Designing an antibody Fv against plant small nuclear ribonucleoprotein G

The binder covers a surface of strands and loops on small nuclear ribonucleoprotein G from green plants. Exposed phenylalanines, valines and methionines lie there among polar and charged side chains.

Target sequence: MSRSGQPPDLKKYMDKQLQIKLNANRLVTGTLRGFDQFMNLVIDNTVEVNGNDKNEIGMVVIRGNSVVTIEALEPVARPQQ

Starting Fv: VH: QVQLQESGPGLVKPSETLSLTCTVSGFSISDDQWHWVRQAPGKGLEWLGVIPGDGQTDYNTPFTSRLTISVDTSKNQFSLKLSSVTAADTAVYYCARTYGVSIDHWGQGTLVTVSS VL: EIVLTQSPDFQSVTPKEKVTITCRASQSVWFLLHWYQQKPDQSPKLLIKHARKLASGIPSRFSGSGSGTDFTLTINSLEAEDAATYYCQQHHDDPYTFGQGTKLEIK

The two are predicted to dock like this:
Amino acid sequence: MSRSGQPPDLKKYMDKQLQIKLNANRLVTGTLRGFDQFMNLVIDNTVEVNGNDKNEIGMVVIRGNSVVTIEALEPVARPQQ
Amino acid sequence: QVQLQESGPGLVKPSETLSLTCTVSGFSISDDQWHWVRQAPGKGLEWLGVIPGDGQTDYNTPFTSRLTISVDTSKNQFSLKLSSVTAADTAVYYCARTYGVSIDHWGQGTLVTVSS
Amino acid sequence: EIVLTQSPDFQSVTPKEKVTITCRASQSVWFLLHWYQQKPDQSPKLLIKHARKLASGIPSRFSGSGSGTDFTLTINSLEAEDAATYYCQQHHDDPYTFGQGTKLEIK
Repeated sequence: MSRSGQPPDLKKYMDKQLQIKLNANRLVTGTLRGFDQFMNLVIDNTVEVNGNDKNEIGMVVIRGNSVVTIEALEPVARPQQ
Repeated sequence: QVQLQESGPGLVKPSETLSLTCTVSGFSISDDQWHWVRQAPGKGLEWLGVIPGDGQTDYNTPFTSRLTISVDTSKNQFSLKLSSVTAADTAVYYCARTYGVSIDHWGQGTLVTVSS
Repeated sequence: EIVLTQSPDFQSVTPKEKVTITCRASQSVWFLLHWYQQKPDQSPKLLIKHARKLASGIPSRFSGSGSGTDFTLTINSLEAEDAATYYCQQHHDDPYTFGQGTKLEIK
């Protein structure tokens, strides 16, 4: 059986708005639309915060090696059961 | 600018080991995921495997017993060794980079012919 | 293993036509579906990433749509230089498989 690599716990974050801290204290928010086993993330409706500037950058990929933390901005249990 | 260049012998005898190296310039190999993909003449693309710059290699199932992908971060290179080749292994071999979740850069490809 | 099935395998098309190529995945790949163009004797070139986003330098006549299992590549107003083979590829789960390809030729 060659199905290796457990799915990351990120499945609970699918379609949730996230705050993602990146290297060099960069910060983005957006909706999780996909990920892979290396924690590369596809984020939609992404806003990047750079000092006082907020840039809407649409659908982007965040490389897993750049991610410091991931935080949901809404409840991750769906529905609450 | 990221560039990938395959190098290695273009002709390999059956039962021997096919060995290729991809030299990466313009980016650190430790930052991304690096793939080998091949294409037999007149056929579609076949994914062989991936290596993250500092992590666990993952291989396409038919190749797990014959394929080794490795990385040399000091030379900014990654390589492919495919043992016990047959004529069915004749193909153009591409090295490629995934930035995030898509392959965004491909090498030029190198034809390897397995001929007895 | 996730199987990607493209349709059609081959299409002969007239310049200025709208062309639609489909890719169906055997299970959901979310938005992790990409499109590549390959001209004869060339490396593949990324056209569409994450199902919908145009890659850098790609003309706006190309577009992508879909999510989950059903995806479409559209070429609005085909140009002669678009004669090529087109592949979809998923990055949801290893092995990161390709579709069998769709060859477009100009009439």

HC and LC denote the binder's heavy and light chains, each numbered sequentially. All structures and outcomes here are computed predictions, untested by experiment. Each step alters the template, the best design so far, which is initially the starting Fv.

1. Is changing HC glutamine 33 to valine, LC histidine 92 to isoleucine and LC tyrosine 96 to leucine deleterious to binding? Yes, it is predicted to be. In the template, HC Gln33 rests against target Phe38, LC His92 grazes target Phe35, and LC Tyr96 hydrogen-bonds to target Gln37. The variant has no reliable placement. Leucine cannot supply that hydrogen bond, but any of the replacements could be responsible.

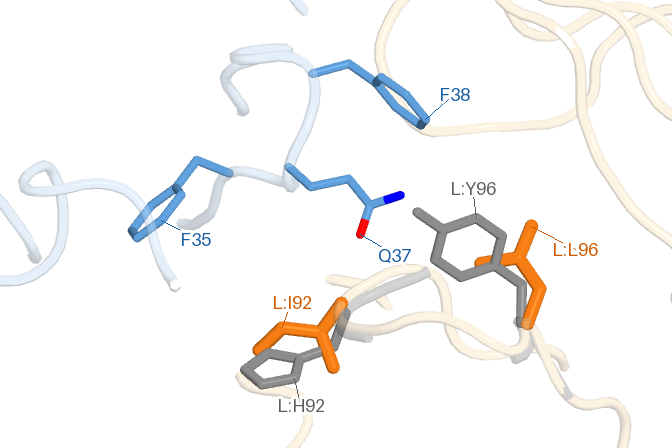
LC histidine 92 to isoleucine and tyrosine 96 to leucine, overlaid on the template's pose, with old side chains gray, new ones orange and target Phe35, Gln37 and Phe38 blue. In every panel, a dashed line is a polar contact in that particular model; a bond that most other predictions lack is treated as absent in the text.

2. Is complex formation favoured or disfavoured by HC valine 50 to phenylalanine with LC tyrosine 96 to leucine? Disfavoured, in the model. HC Val50 normally lies against target Phe38, where an added ring might crowd, and the tyrosine that bonds to target Gln37 is again missing. The new contacts are too uncertain to separate these explanations.

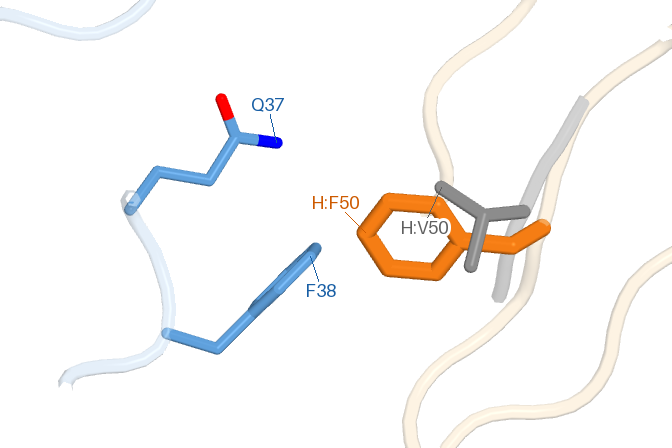
HC valine 50 to phenylalanine, overlaid on the template's pose beside target Gln37 and Phe38.

3. What is the expected affinity change for LC tyrosine 96 to tryptophan? A decrease. Tryptophan is aromatic but larger and lacks the hydroxyl, and no dependable binding geometry emerges. This lone replacement suggests that tyrosine's shape and its bond to target Gln37 matter more than simply having a ring.

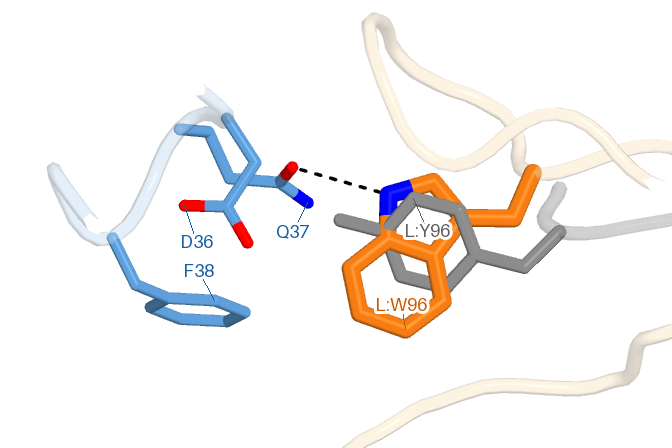
LC tyrosine 96 to tryptophan, with target Asp36, Gln37 and Phe38.

4. How would you characterise the effect of LC histidine 91 to asparagine? Strongly favourable: predicted binding improves greatly, and this variant becomes the template. Histidine presses against target Asp36 and hydrogen-bonds to it, whereas asparagine only brushes target Phe35 and Asp36. LC Leu32 also loses touch with target Val42, and LC Lys53 loses its bond to the backbone of target Met59. These losses do not explain the gain; perhaps the smaller side chain relieves crowding.

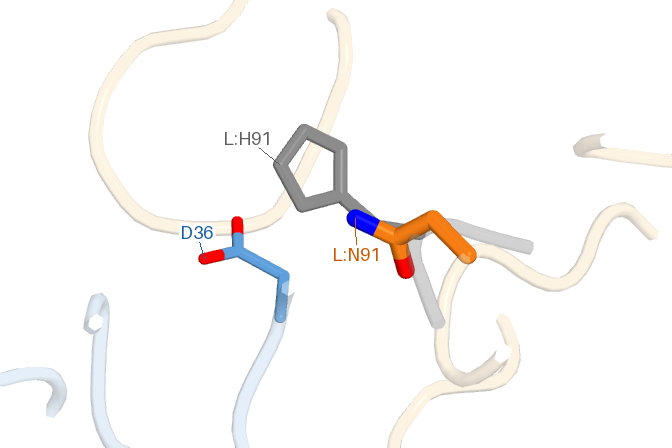
LC histidine 91 to asparagine, with target Asp36.

5. Suppose someone changes LC leucine 32 to glutamine and LC histidine 50 to phenylalanine: is that an upgrade for binding? No, a large predicted downgrade. LC Leu32 covers target Gly34 and Phe35, while LC His50 meets target Val42, Met59 and Val61. The variant cannot be placed with confidence. Burying glutamine's amide may be costly, and phenylalanine lacks histidine's polar nitrogens, but neither effect is isolated.

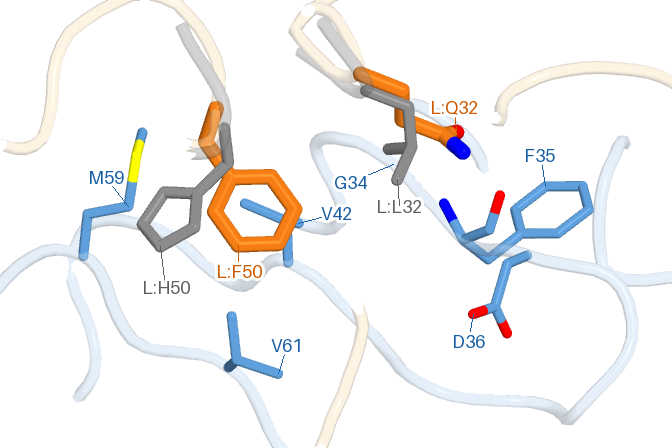
LC leucine 32 to glutamine and histidine 50 to phenylalanine, overlaid on the template's pose near target Gly34, Phe35, Val42, Met59 and Val61.

6. Is HC valine 101 to asparagine with LC histidine 50 to lysine deleterious to binding? Yes, severely so in the prediction. Both original residues contact target Val42 and Val61, and HC Val101 also reaches target Asn40. The new arrangement is unresolved, but an amide and a positive charge probably make poor partners for this largely nonpolar patch.

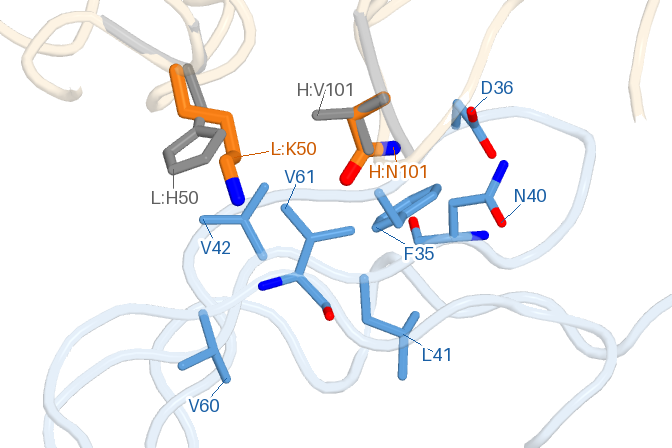
HC valine 101 to asparagine and LC histidine 50 to lysine, overlaid on the template's pose near target Asn40, Val42 and Val61.

7. Is complex formation favoured or disfavoured by LC asparagine 91 to tyrosine? Heavily disfavoured, as computed. Asparagine's light touch on target Phe35 and Asp36 gives way to an ill-defined complex. As with histidine, a ring may be too bulky here.

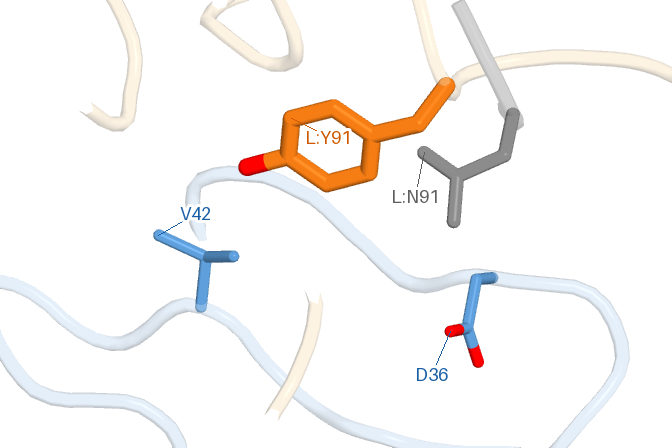
LC asparagine 91 to tyrosine, with target Asp36 and Val42.

8. What is the expected affinity change for LC leucine 32 to asparagine? A large decrease. Leucine sits against target Gly34 and Phe35, whereas the asparagine variant finds no convincing fit. Since the side chains are similar in size, this position appears to need nonpolar character.

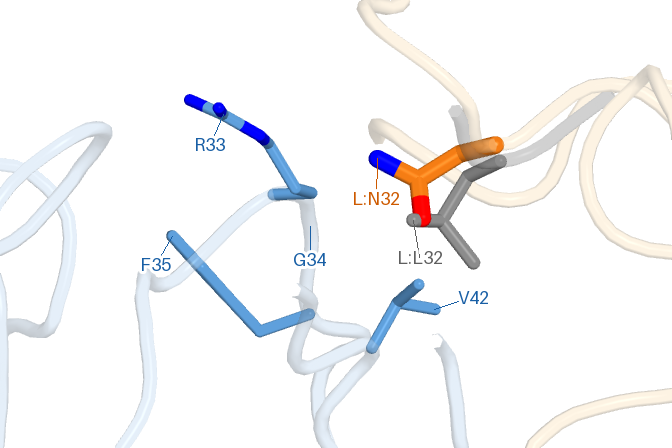
LC leucine 32 to asparagine, overlaid on the template's pose near target Gly34, Phe35 and Val42.

9. How would you characterise HC glycine 100 to threonine combined with LC leucine 32 to phenylalanine? Very unfavourable: modelled binding suffers badly. The backbone of HC Gly100 hydrogen-bonds to target Asn40, and LC Leu32 lies over target Gly34 and Phe35. Both replacements add bulk where space may be tight, although without a trustworthy structure neither can be singled out.

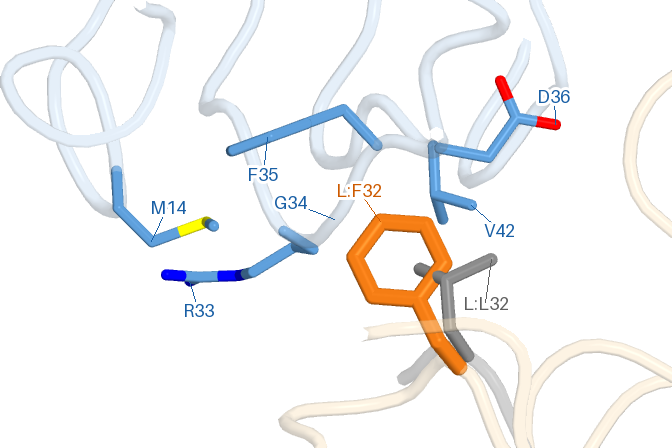
LC leucine 32 to phenylalanine, overlaid on the template's pose near target Gly34, Phe35 and Val42.

10. Suppose someone changes LC tryptophan 30 to glutamine and LC histidine 92 to tyrosine: is that an upgrade? No, a steep downgrade in predicted binding. In the template, LC Trp30 leans on target Met14 and Asp15, and LC His92 on target Phe35. Where the new side chains settle is unclear. Losing tryptophan's broad face could hurt, as could enlarging the ring at LC position 92.

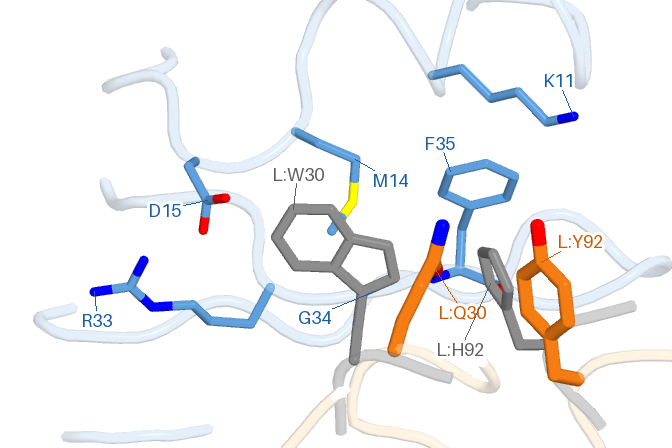
LC tryptophan 30 to glutamine and histidine 92 to tyrosine, with target Met14, Asp15 and Phe35.

11. Is LC tryptophan 30 to leucine with LC asparagine 91 to histidine deleterious to binding? Yes, predicted binding falls sharply. The original residues touch target Met14, Asp15, Phe35 and Asp36; the variant's contacts cannot be assigned. Restoring histidine undoes step 4 and might alone account for the fall, so this says little about leucine.

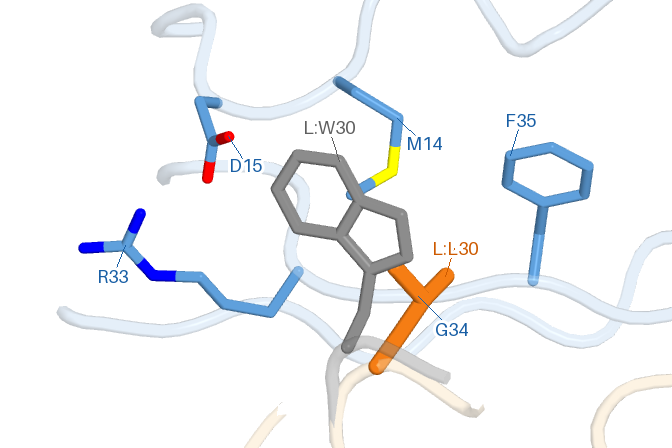
LC tryptophan 30 to leucine, with target Met14, Asp15 and Phe35.

12. Is complex formation favoured or disfavoured by HC tyrosine 99 to alanine with LC leucine 32 to isoleucine? Favoured, by prediction, and both replacements enter the template. Isoleucine keeps the contacts with target Gly34 and Phe35 and adds Val42. Alanine barely reaches target Arg63, against which tyrosine packs, and HC Arg97 now lies near that like charge. The isoleucine's fit plausibly outweighs these drawbacks, though it is not tested alone.

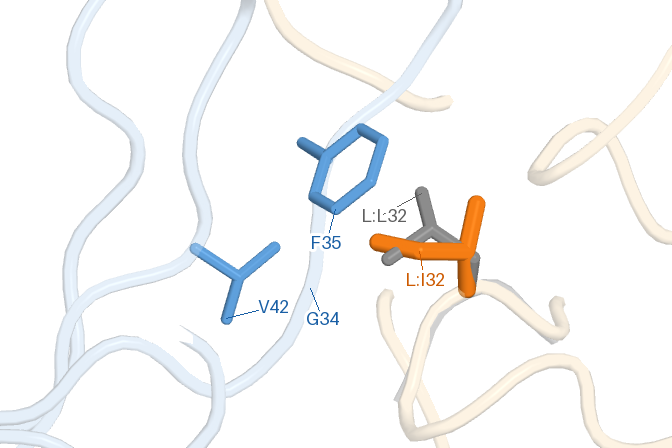
LC leucine 32 to isoleucine, with target Gly34, Phe35 and Val42.

13. What is the expected affinity change for HC threonine 57 to serine with LC asparagine 91 to tryptophan? A large decrease. Neither residue at HC position 57 makes lasting contact with the target. Tryptophan packs against and hydrogen-bonds to target Asp36, which asparagine only skims. Target Gln37 gains packing from LC Tyr96 but loses its bond to LC Asp94. Bulk at LC position 91 is again the likely cause, despite the added bond to Asp36.

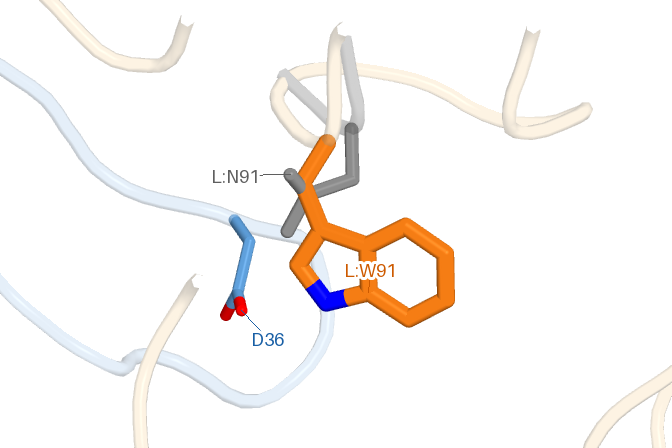
LC asparagine 91 to tryptophan, with target Asp36.

14. How would you characterise changing HC aspartate 58 to leucine, HC threonine 98 to glutamine and HC alanine 99 to tyrosine? Favourable: computed binding improves, and all three are carried forward. HC Leu58 trades a hydrogen bond to target Gln37 for packing against Gln37 and Phe38. HC Gln98 hydrogen-bonds to target Asp36, whereas the shorter threonine has no steady contact. HC Tyr99 again lies against target Arg63, and HC Arg97 is no longer close to that charge. Each may help, but their shares are unknown.

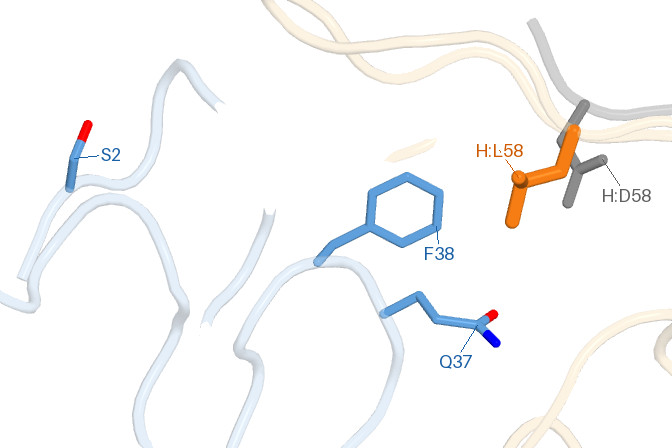
HC aspartate 58 to leucine, with target Ser2, Gln37 and Phe38.

15. Suppose someone changes HC glycine 100 to leucine and LC isoleucine 32 to leucine: is that an upgrade? No, a predicted downgrade. HC Leu100 retains the backbone bond to target Asn40 and adds contacts with target Val61 and Arg63, but HC Tyr99 loses its hold on Arg63. LC Leu32 keeps target Gly34 and Phe35 while giving up Val42. The new packing apparently fails to repay these losses.

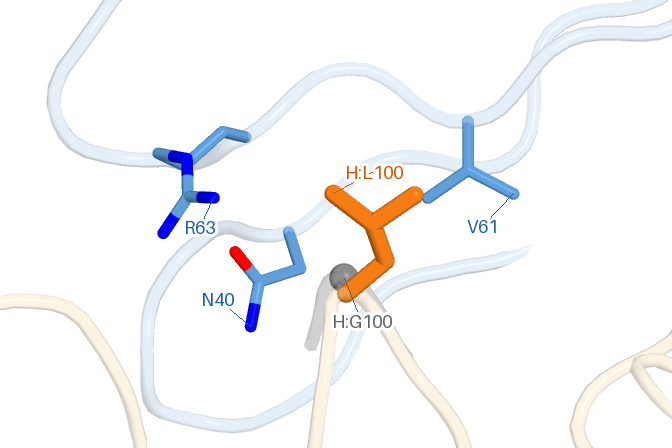
HC glycine 100 to leucine, with target Asn40, Val61 and Arg63.

The best design is the template from step 14, predicted to bind far better than the starting Fv. It differs from the start by HC Leu58, HC Gln98, LC Ile32 and LC Asn91.

Final sequence: VH: QVQLQESGPGLVKPSETLSLTCTVSGFSISDDQWHWVRQAPGKGLEWLGVIPGDGQTLYNTPFTSRLTISVDTSKNQFSLKLSSVTAADTAVYYCARQYGVSIDHWGQGTLVTVSS VL: EIVLTQSPDFQSVTPKEKVTITCRASQSVWFILHWYQQKPDQSPKLLIKHARKLASGIPSRFSGSGSGTDFTLTINSLEAEDAATYYCQQNHDDPYTFGQGTKLEIK

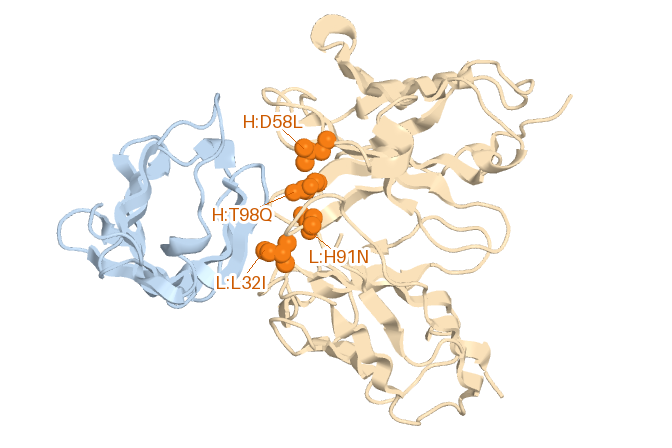
The whole final complex, with the target pale blue, the binder pale orange and side chains that differ from the start as orange spheres.

Against this target, the predictions favour well-fitted packing over the nonpolar patches. LC position 32 suits an aliphatic side chain, apparently best as isoleucine, over target Gly34, Phe35 and Val42. HC Val101 and LC His50 cover target Val42 and Val61, and LC Trp30 lays its broad ring on target Met14. HC Gln33, Val50, Pro52 and Leu58 surround target Phe38.

The favoured design also gives the polar residues partners. Target Gln37 hydrogen-bonds to LC Asp93, Asp94 and Tyr96, target Asp36 to HC Gln98, and target Asn40 to HC Gln33 and the backbone of HC Gly100. Target Arg63 forms a salt bridge with HC Asp32 and rests against HC Tyr99.

The clearest predicted preferences are to keep a small asparagine and avoid rings at LC position 91, to avoid polar asparagine at LC position 32, and to retain tyrosine at LC position 96. On the weaker evidence of combined replacements, the predictions also discourage enlarging HC Gly100, shrinking LC Trp30, or setting amides and charges against target Val42 and Val61.